# A minibinder at the strands of a cupin domain

The starting design was a 65-residue minibinder that lay against the β-strands of a cupin domain-containing protein from Sphingomonadales.

Target sequence: MRLAMIMALAAGTAAAPPAAPPQTHAQIDVPRARAQQVIVQSREFPVGGESGWHVHPGTEVAYVTAGRLELRIKGKTTVLEPGDSFTMPRGVAHNGANHGAEPARVVITLVVDKGVPPRQSVAAP

Starting binder: MILIRETKGGLVIVILIEDDYDIVAVADDKKDSQFILDLDDDKPTSDDVKVFKNEKEFKDYLEKL

In silico complex, binder last:
Amino acid sequence: MRLAMIMALAAGTAAAPPAAPPQTHAQIDVPRARAQQVIVQSREFPVGGESGWHVHPGTEVAYVTAGRLELRIKGKTTVLEPGDSFTMPRGVAHNGANHGAEPARVVITLVVDKGVPPRQSVAAP
Amino acid sequence: MILIRETKGGLVIVILIEDDYDIVAVADDKKDSQFILDLDDDKPTSDDVKVFKNEKEFKDYLEKL
């Protein structure tokens, strides 16, 4: 229902082209299981900076806006550049690191349970 | 579902949660920032988060980006 409503709004601008067409950068279902909050954080990863291995009590979508970021999960490393995104389901251990030559910037969106830490450090898997 | 759109005014983030909410947040991707929206209260902690309750308000906002 709401996806169809959002898509209809984008289609409803067909009479005049937008300055920049909207693009889907991340598509993940966000199940409503408990009382939740949305956290949006814009932050910089300095050269050599890392988030450390952690999990979230909910869904994460991150979008790289500058520099580059290594995303590590068990058994896999992915390099993200500006315009790239990643999604992370509840409870999946991951670590973001900037091993590039310049600072990286990331916009992080969390939909997470209230009443618990939004980020919990874990051992590397 | 989370949709992300780059604009001159920042990164627009549209959040759809199982038919409960249409949420639009605008993040300044040039500086460190954080804001929080409590989904049970739908009152954001800053002006950088907008919650729309109908198609017209959402469409009008998108046309201004």
């Amino acid at each position: 229902m709401r996806l169809a409503m959002i898509m209809a709004l984008a289609a409803g601008t067909a009479a005049a082209p937008p300055a920049a067409p909207p693009q889907t950068h991340a598509q993940i279902d966000v199940p409503r299981a408990r009382a939740q909050q949305v956290i949006v954080q814009s932050r910089e990863f300095p050269v050599g900076g890392e988030s450390g291995w952690h999990v979230h009590p909910g869904t994460e979508v991150a979008y790289v806006t500058a520099g580059r970021l290594e995303l590590r999960i068990k058994g896999k490393t992915t390099v993200l550049e500006p315009g790239d995104s990643f999604t992370m389901p509840r409870g999946v251990a991951h670590n973001g690191a900037n091993h590039g030559a310049e600072p990286a910037r990331v916009v992080i969106t969390l939909v997470v349970d209230k009443g618990v830490p939004p980020r919990q450090s874990v051992a590397a898997p | 579902m989370i949709l992300i759109r780059e604009t001159k005014g920042g990164l627009v983030i549209v959040i759809l949660i199982e038919d409960d909410y249409d949420i639009v947040a605008v993040a300044d991707d040039k500086k460190d920032s954080q804001f929080i929206l409590d989904l049970d209260d739908d009152k954001p902690t800053s002006d950088d988060v907008k919650v729309f309750k109908n198609e017209k308000e959402f469409k009008d906002y998108l046309e201004k980006l």

All structures and binding effects here were computed rather than measured, so each is a prediction.

The binder's fourth strand and the residue after it paired, backbone to backbone, with target Gln36, Val38, Val40 and Ser42. Its first two strands covered a largely hydrophobic surface including target Val61, Tyr63, Val107 and Thr109. Salt bridges flanked the paired strands, linking binder Asp32 to target Arg105 and binder Asp38 and Asp40 to target Lys114. Each variant was made from, and compared with, the best design so far, called the incumbent.

## The first strand, the fourth strand and its approach loop

The first variant, I4V+D29P, was predicted to bind the target better, and it became the incumbent. In the binder's first strand, Ile4 had rested on target His25 and Tyr63. Val4 rested on target Ala26 and Tyr63 and formed backbone hydrogen bonds with His25 and Ala26. Binder Pro29 kept the aspartate's contacts with target Thr65 and Arg105. Valine may have eased strand pairing and proline may have stiffened the loop, but their contributions could not be separated.

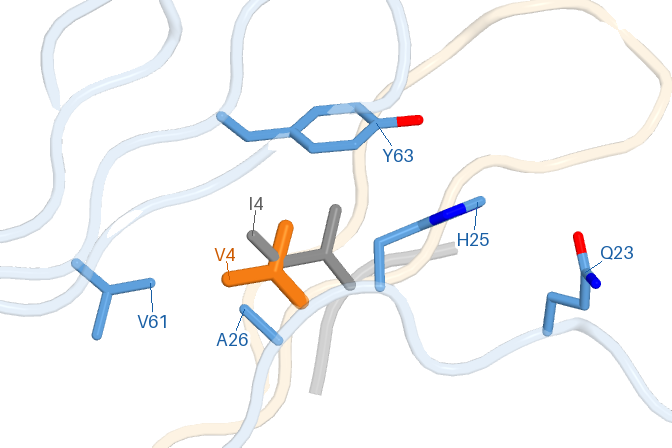
I4V, with the old side chain gray, the new one orange, and target residues including His25, Ala26 and Tyr63 blue. Throughout, dashed lines are the polar contacts of just the one model drawn; only those that persist from model to model count as bonds in the text.

The binding prediction for D32E+F35L was a large loss. In the loop approaching the fourth strand, binder Glu32 touched target Arg43 and Glu44 but gave up the aspartate's salt bridge to Arg105. Binder Leu35 stayed paired with target Val40 without the phenylalanine's packing. Either change might have been costly, and conserving the charge had not conserved the salt bridge.

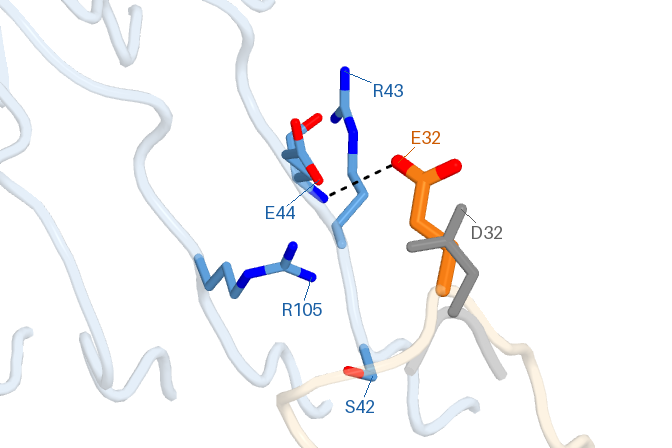
D32E beside target Ser42, Arg43, Glu44 and Arg105.

Carrying D19E+L37F, the binder improved on the incumbent in predicted binding, and both substitutions were kept. Binder Phe37 preserved the leucine's backbone bond to target Val38 and added packing against it. Binder loop residue 19 merely lost a glancing contact with target Arg2, so the larger hydrophobic ring seemed the likelier cause. The gain came even though binder Asp40 lost its salt bridge to target Lys114.

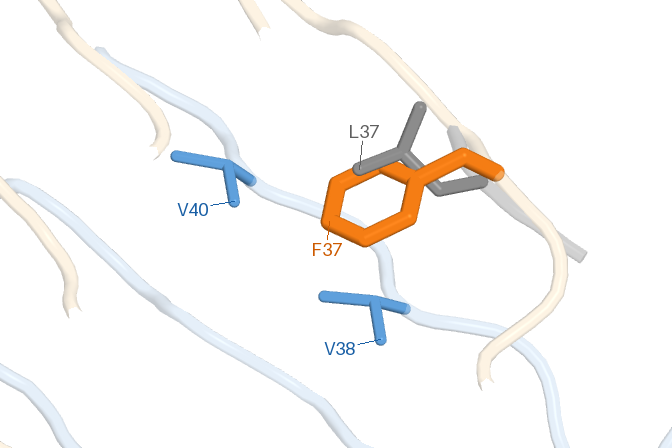
L37F beside target Val38 and Val40.

Modeling suggested that, upon P29H+D32N+Q34N, the binder lost much of its affinity. In the incumbent, Pro29 lay against target Thr65, Asp32 paired with target Arg105, and Gln34 contacted target Ile39 and Gln41. The variant could not be placed reliably, so its contacts were unknown. Removing the loop's proline and a negative charge together was one plausible cause.

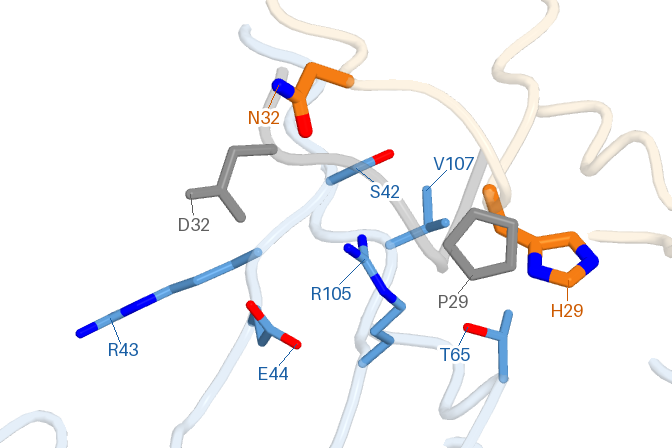
P29H+D32N with target residues including Ser42, Thr65 and Arg105.

For the I2L+F37V variant, binding was expected to be weaker than the incumbent's. Binder Ile2 had nestled among target Ile28, Val30, Val61 and Val111, whereas Leu2 packed only against Val61 and Thr109. Binder Val37 kept its backbone bond to target Val38, but neither it nor binder Leu16 now packed there. Both substitutions appeared to thin the hydrophobic interface.

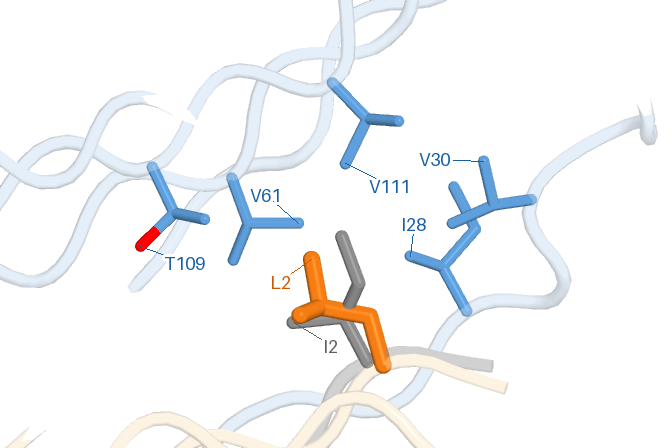
I2L among target Ile28, Val30, Val61, Thr109 and Val111.

## Around target Tyr63 and Arg105

E6D+F35H+F37M made the binder bind far worse, by prediction. Binder Glu6 had both hydrogen-bonded to target Tyr63 and lain against it; the shorter Asp6 kept only the bond. Binder His35 and Met37 maintained strand pairing but lost the packing against target Val40 and Val38. Backbone pairing apparently needed support from the side chains.

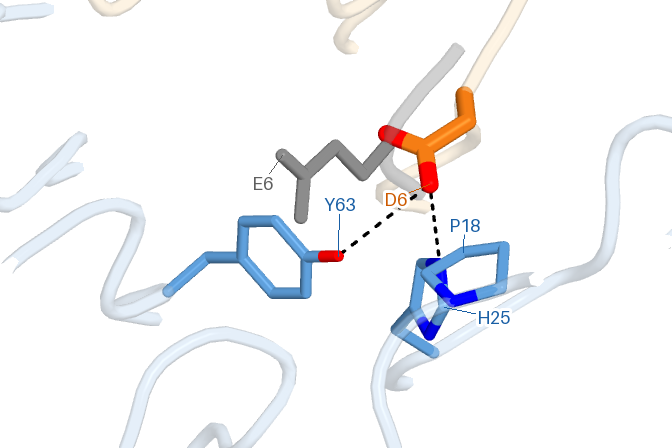
E6D near target Pro18, His25 and Tyr63.

The computed verdict on E6R+D32L was a large loss of binding. Arginine reversed the binder's charge beside target Tyr63, and leucine removed the carboxylate facing target Arg105. Either could have disrupted a polar anchor, but no dependable pose emerged to show how.

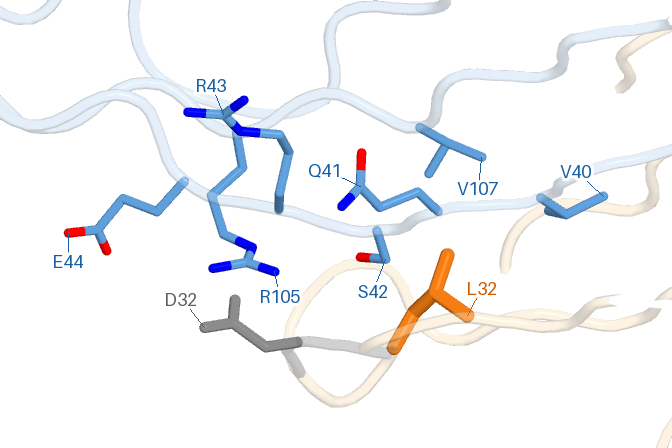
D32L, with the variant laid onto the earlier design's pose, near target Ser42, Glu44 and Arg105.

With E6I+K31Q, the binder was severely impaired in modeled binding relative to the incumbent. Binder Ile6 still touched target Tyr63, but its side chain could not form a hydrogen bond. Binder Gln31 kept the lysine's backbone bonds to target Ser42 and Arg105. This pointed to position 6, although the lost lysine charge might also have mattered.

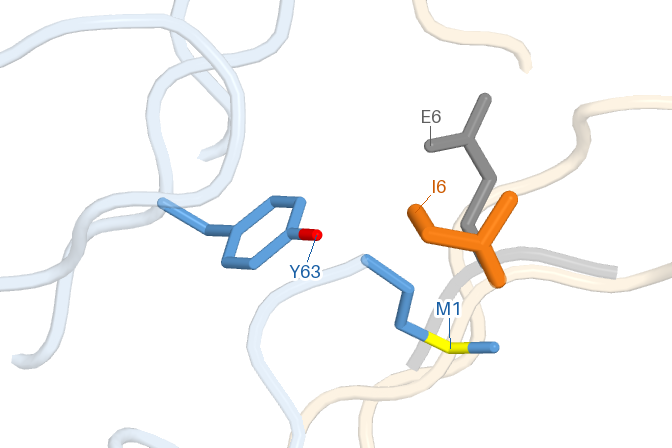
E6I, with the old binder laid onto the new pose, near target Met1 and Tyr63.

Upon G9K+D32P, the models suggested, the binder's affinity fell sharply. Binder loop position 9 made no lasting target contact before or after. Binder Pro32 only grazed target Ser42, and target Arg105 lost both the salt bridge and its bonds to the backbone of binder Pro29 and Lys31. Proline probably reshaped the loop as well as removing its charge.

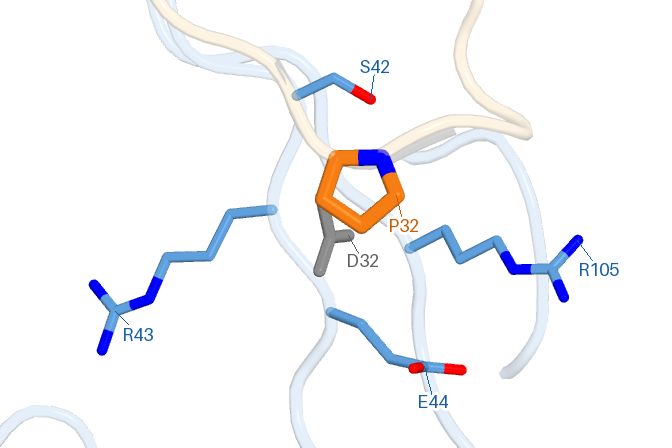
D32P beside target Ser42, Arg43, Glu44 and Arg105.

The L16M+D32E variant was expected to bind far more weakly than the incumbent. Leu16, in the binder's second strand, had packed against target Val38, and binder Asp32 had paired with target Arg105. The new pose was too uncertain to interpret. D32E had now accompanied heavy losses with different partners, suggesting that the aspartate's shorter reach mattered.

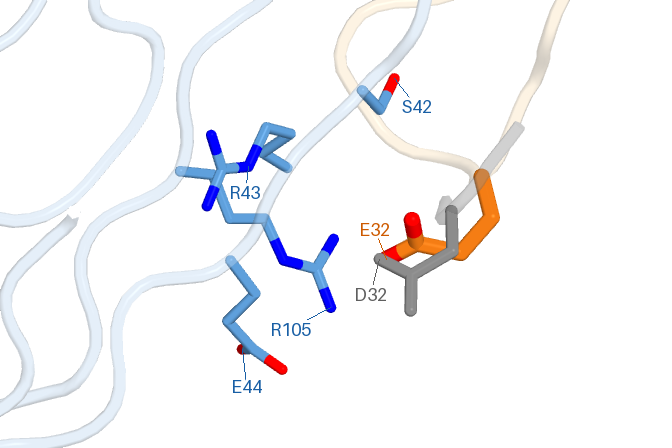
D32E with target Ser42, Arg43, Glu44 and Arg105.

## Along target Gln36 to Ser42

Q34N+F35L+L65F was predicted to make the binder bind better, and this variant became the incumbent. Binder Asn34 only brushed target Ile39, Val40 and Gln41, giving up the glutamine's packing and hydrogen bond. Binder Leu35 this time retained both pairing and packing with target Val40, while the binder's terminal residue 65 remained without a steady target contact. These contacts did not explain the gain. They did suggest that leucine was acceptable at position 35, casting further suspicion on D32E in the earlier D32E+F35L variant.

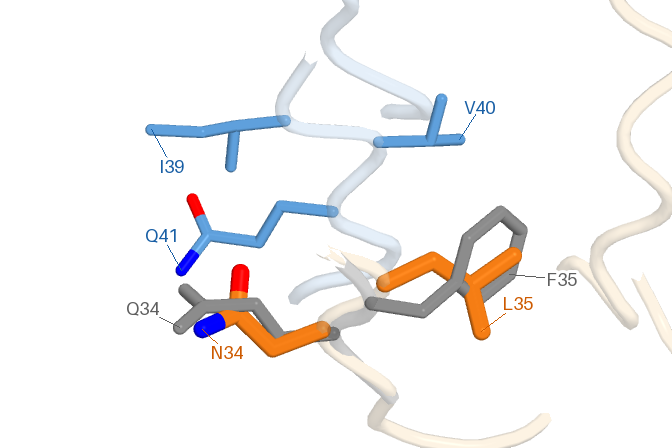
F35L+Q34N beside target Ile39, Val40 and Gln41.

The binding forecast for K31A+L35H was a loss. Binder Ala31 preserved the backbone bonds to target Ser42 and Arg105. Binder His35 paired with target Val40 but, as before, did not pack against it. A polar imidazole was probably a poorer partner for valine than leucine had been.

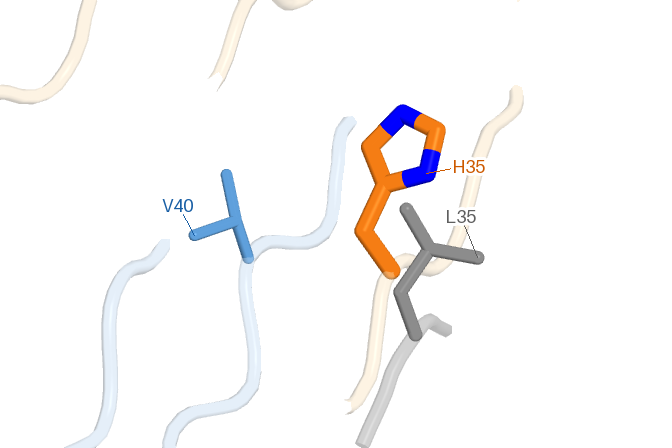
L35H beside target Val40.

Carrying L16Q+K31R+L39F, the binder fell far below the incumbent in predicted binding. Polar binder Gln16 left target Val38 for Arg2, and binder Arg31 lost the backbone bond to target Arg105. Binder Phe39 kept the leucine's contacts with target Gln36 and Val38. Meanwhile, binder Leu11 and Ile13 took over the contacts of Val12 and Val14, suggesting that the second strand had slipped, perhaps for want of hydrophobic Leu16.

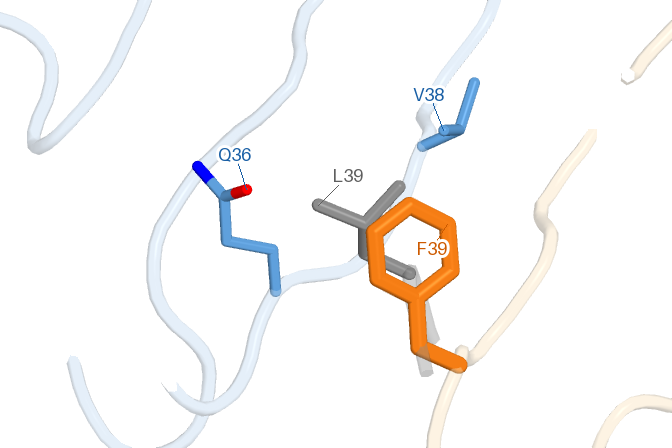
L39F, with the old binder laid onto the new pose, beside target Gln36 and Val38.

Modeling indicated that E6V+L39Y cost the binder much of its affinity. Binder Val6, like isoleucine earlier, touched target Tyr63 without a hydrogen bond. Binder Tyr39 retained the contacts with target Gln36 and Val38, and binder Asn34 gained a hydrogen bond to target Gln41. The missing bond at position 6 was a likely cause, although aromatic bulk at position 39 could have contributed.

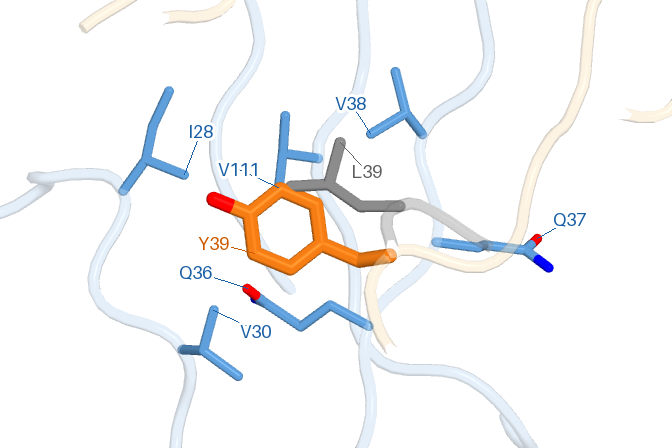
L39Y among target residues including Ile28, Gln36, Val38 and Val111.

## The target's amino-terminal region and its neighbors

For I17A+E18F+T45N, binding was expected to be stronger than the incumbent's, and all three substitutions were carried forward. None of these binder positions had a steady target contact in the incumbent, and Ala17 and Asn45 made none either. Binder Phe18, in the loop after the second strand, packed against target Ile28 and formed a backbone hydrogen bond to target Arg2. Covering the isoleucine with a hydrophobic ring offered the simplest explanation, although E18F was not tested alone.

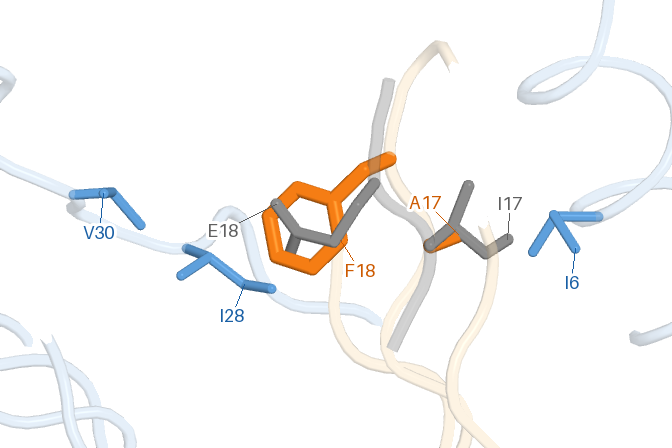
E18F+I17A, with the old binder laid onto the new pose, near target Ile6, Ile28 and Val30.

E6D+D38T was predicted to make the binder bind worse. Binder Asp6 this time bonded to and packed against both target Tyr63 and His25. In the fourth strand, binder Thr38 still touched target Lys114 but could not replace the aspartate's salt bridge. The lost charge pairing was the more visible explanation, though a cost from shortening Glu6 remained possible.

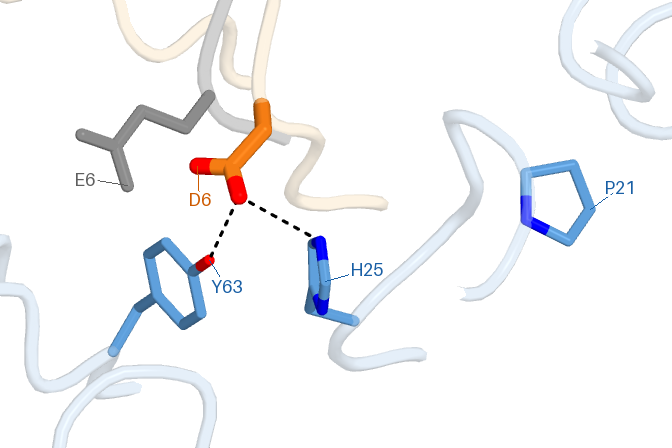
E6D near target Pro21, His25 and Tyr63.

The computed result for L3Y+E6G+D32N was a loss of binding. Binder Leu3 had rested on target Thr24, whereas Tyr3 only skimmed it and nearby residues. Binder Gly6 bonded to target Tyr63 through its backbone but had no side chain to pack. Neutral binder Asn32 scarcely reached target Arg105. Any of these diminished contacts could have contributed.

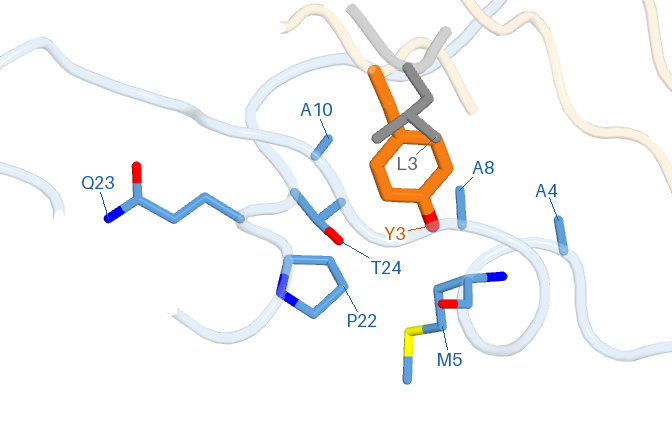
L3Y near target residues including Ala4, Met5, Gln23 and Thr24.

## The whole interface

The best design was the I17A+E18F+T45N variant, which had inherited I4V+D29P, D19E+L37F and Q34N+F35L+L65F.

Final binder: MILVRETKGGLVIVILAFEDYDIVAVADPKKDSNLIFDLDDDKPNSDDVKVFKNEKEFKDYLEKF

It was predicted to bind far better than the starting design, with a confidently modeled interface. Alongside the strand contacts, its helix laid Glu55, Phe58 and Leu62 against the target helix bearing Met5, Ile6 and Leu9, and binder Asp22 formed a salt bridge with target Arg2.

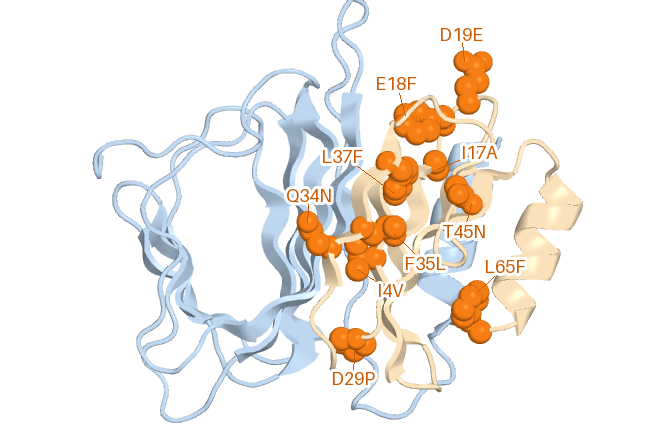
The final complex, with the target pale blue, the binder pale orange, and side chains that differ from the start as orange spheres.

Because substitutions always came in groups, the preferences of single positions remained inferences. The predictions favored a binder strand paired along target Gln36 to Ser42 and backed by hydrophobic side chains: leucine or phenylalanine at binder position 35 against target Val40, and binder Phe37, Leu16 and Leu39 around target Val38. They also favored binder Ile2 and Phe18 against target Ile28, binder Val4 against target Tyr63, and binder Pro29 against target Thr65.

The preferred polar anchors were acidic: binder Glu6, which both bonded to and packed against target Tyr63, Asp32 for target Arg105 and, on thinner evidence, Asp38 for target Lys114. Every variant that replaced binder Glu6 or Asp32 lost predicted affinity, even when the charge was conserved. The predictions argued against such replacements and, more tentatively, against histidine at binder position 35, valine or methionine at 37, a polar residue at 16, and aromatic rings at 39.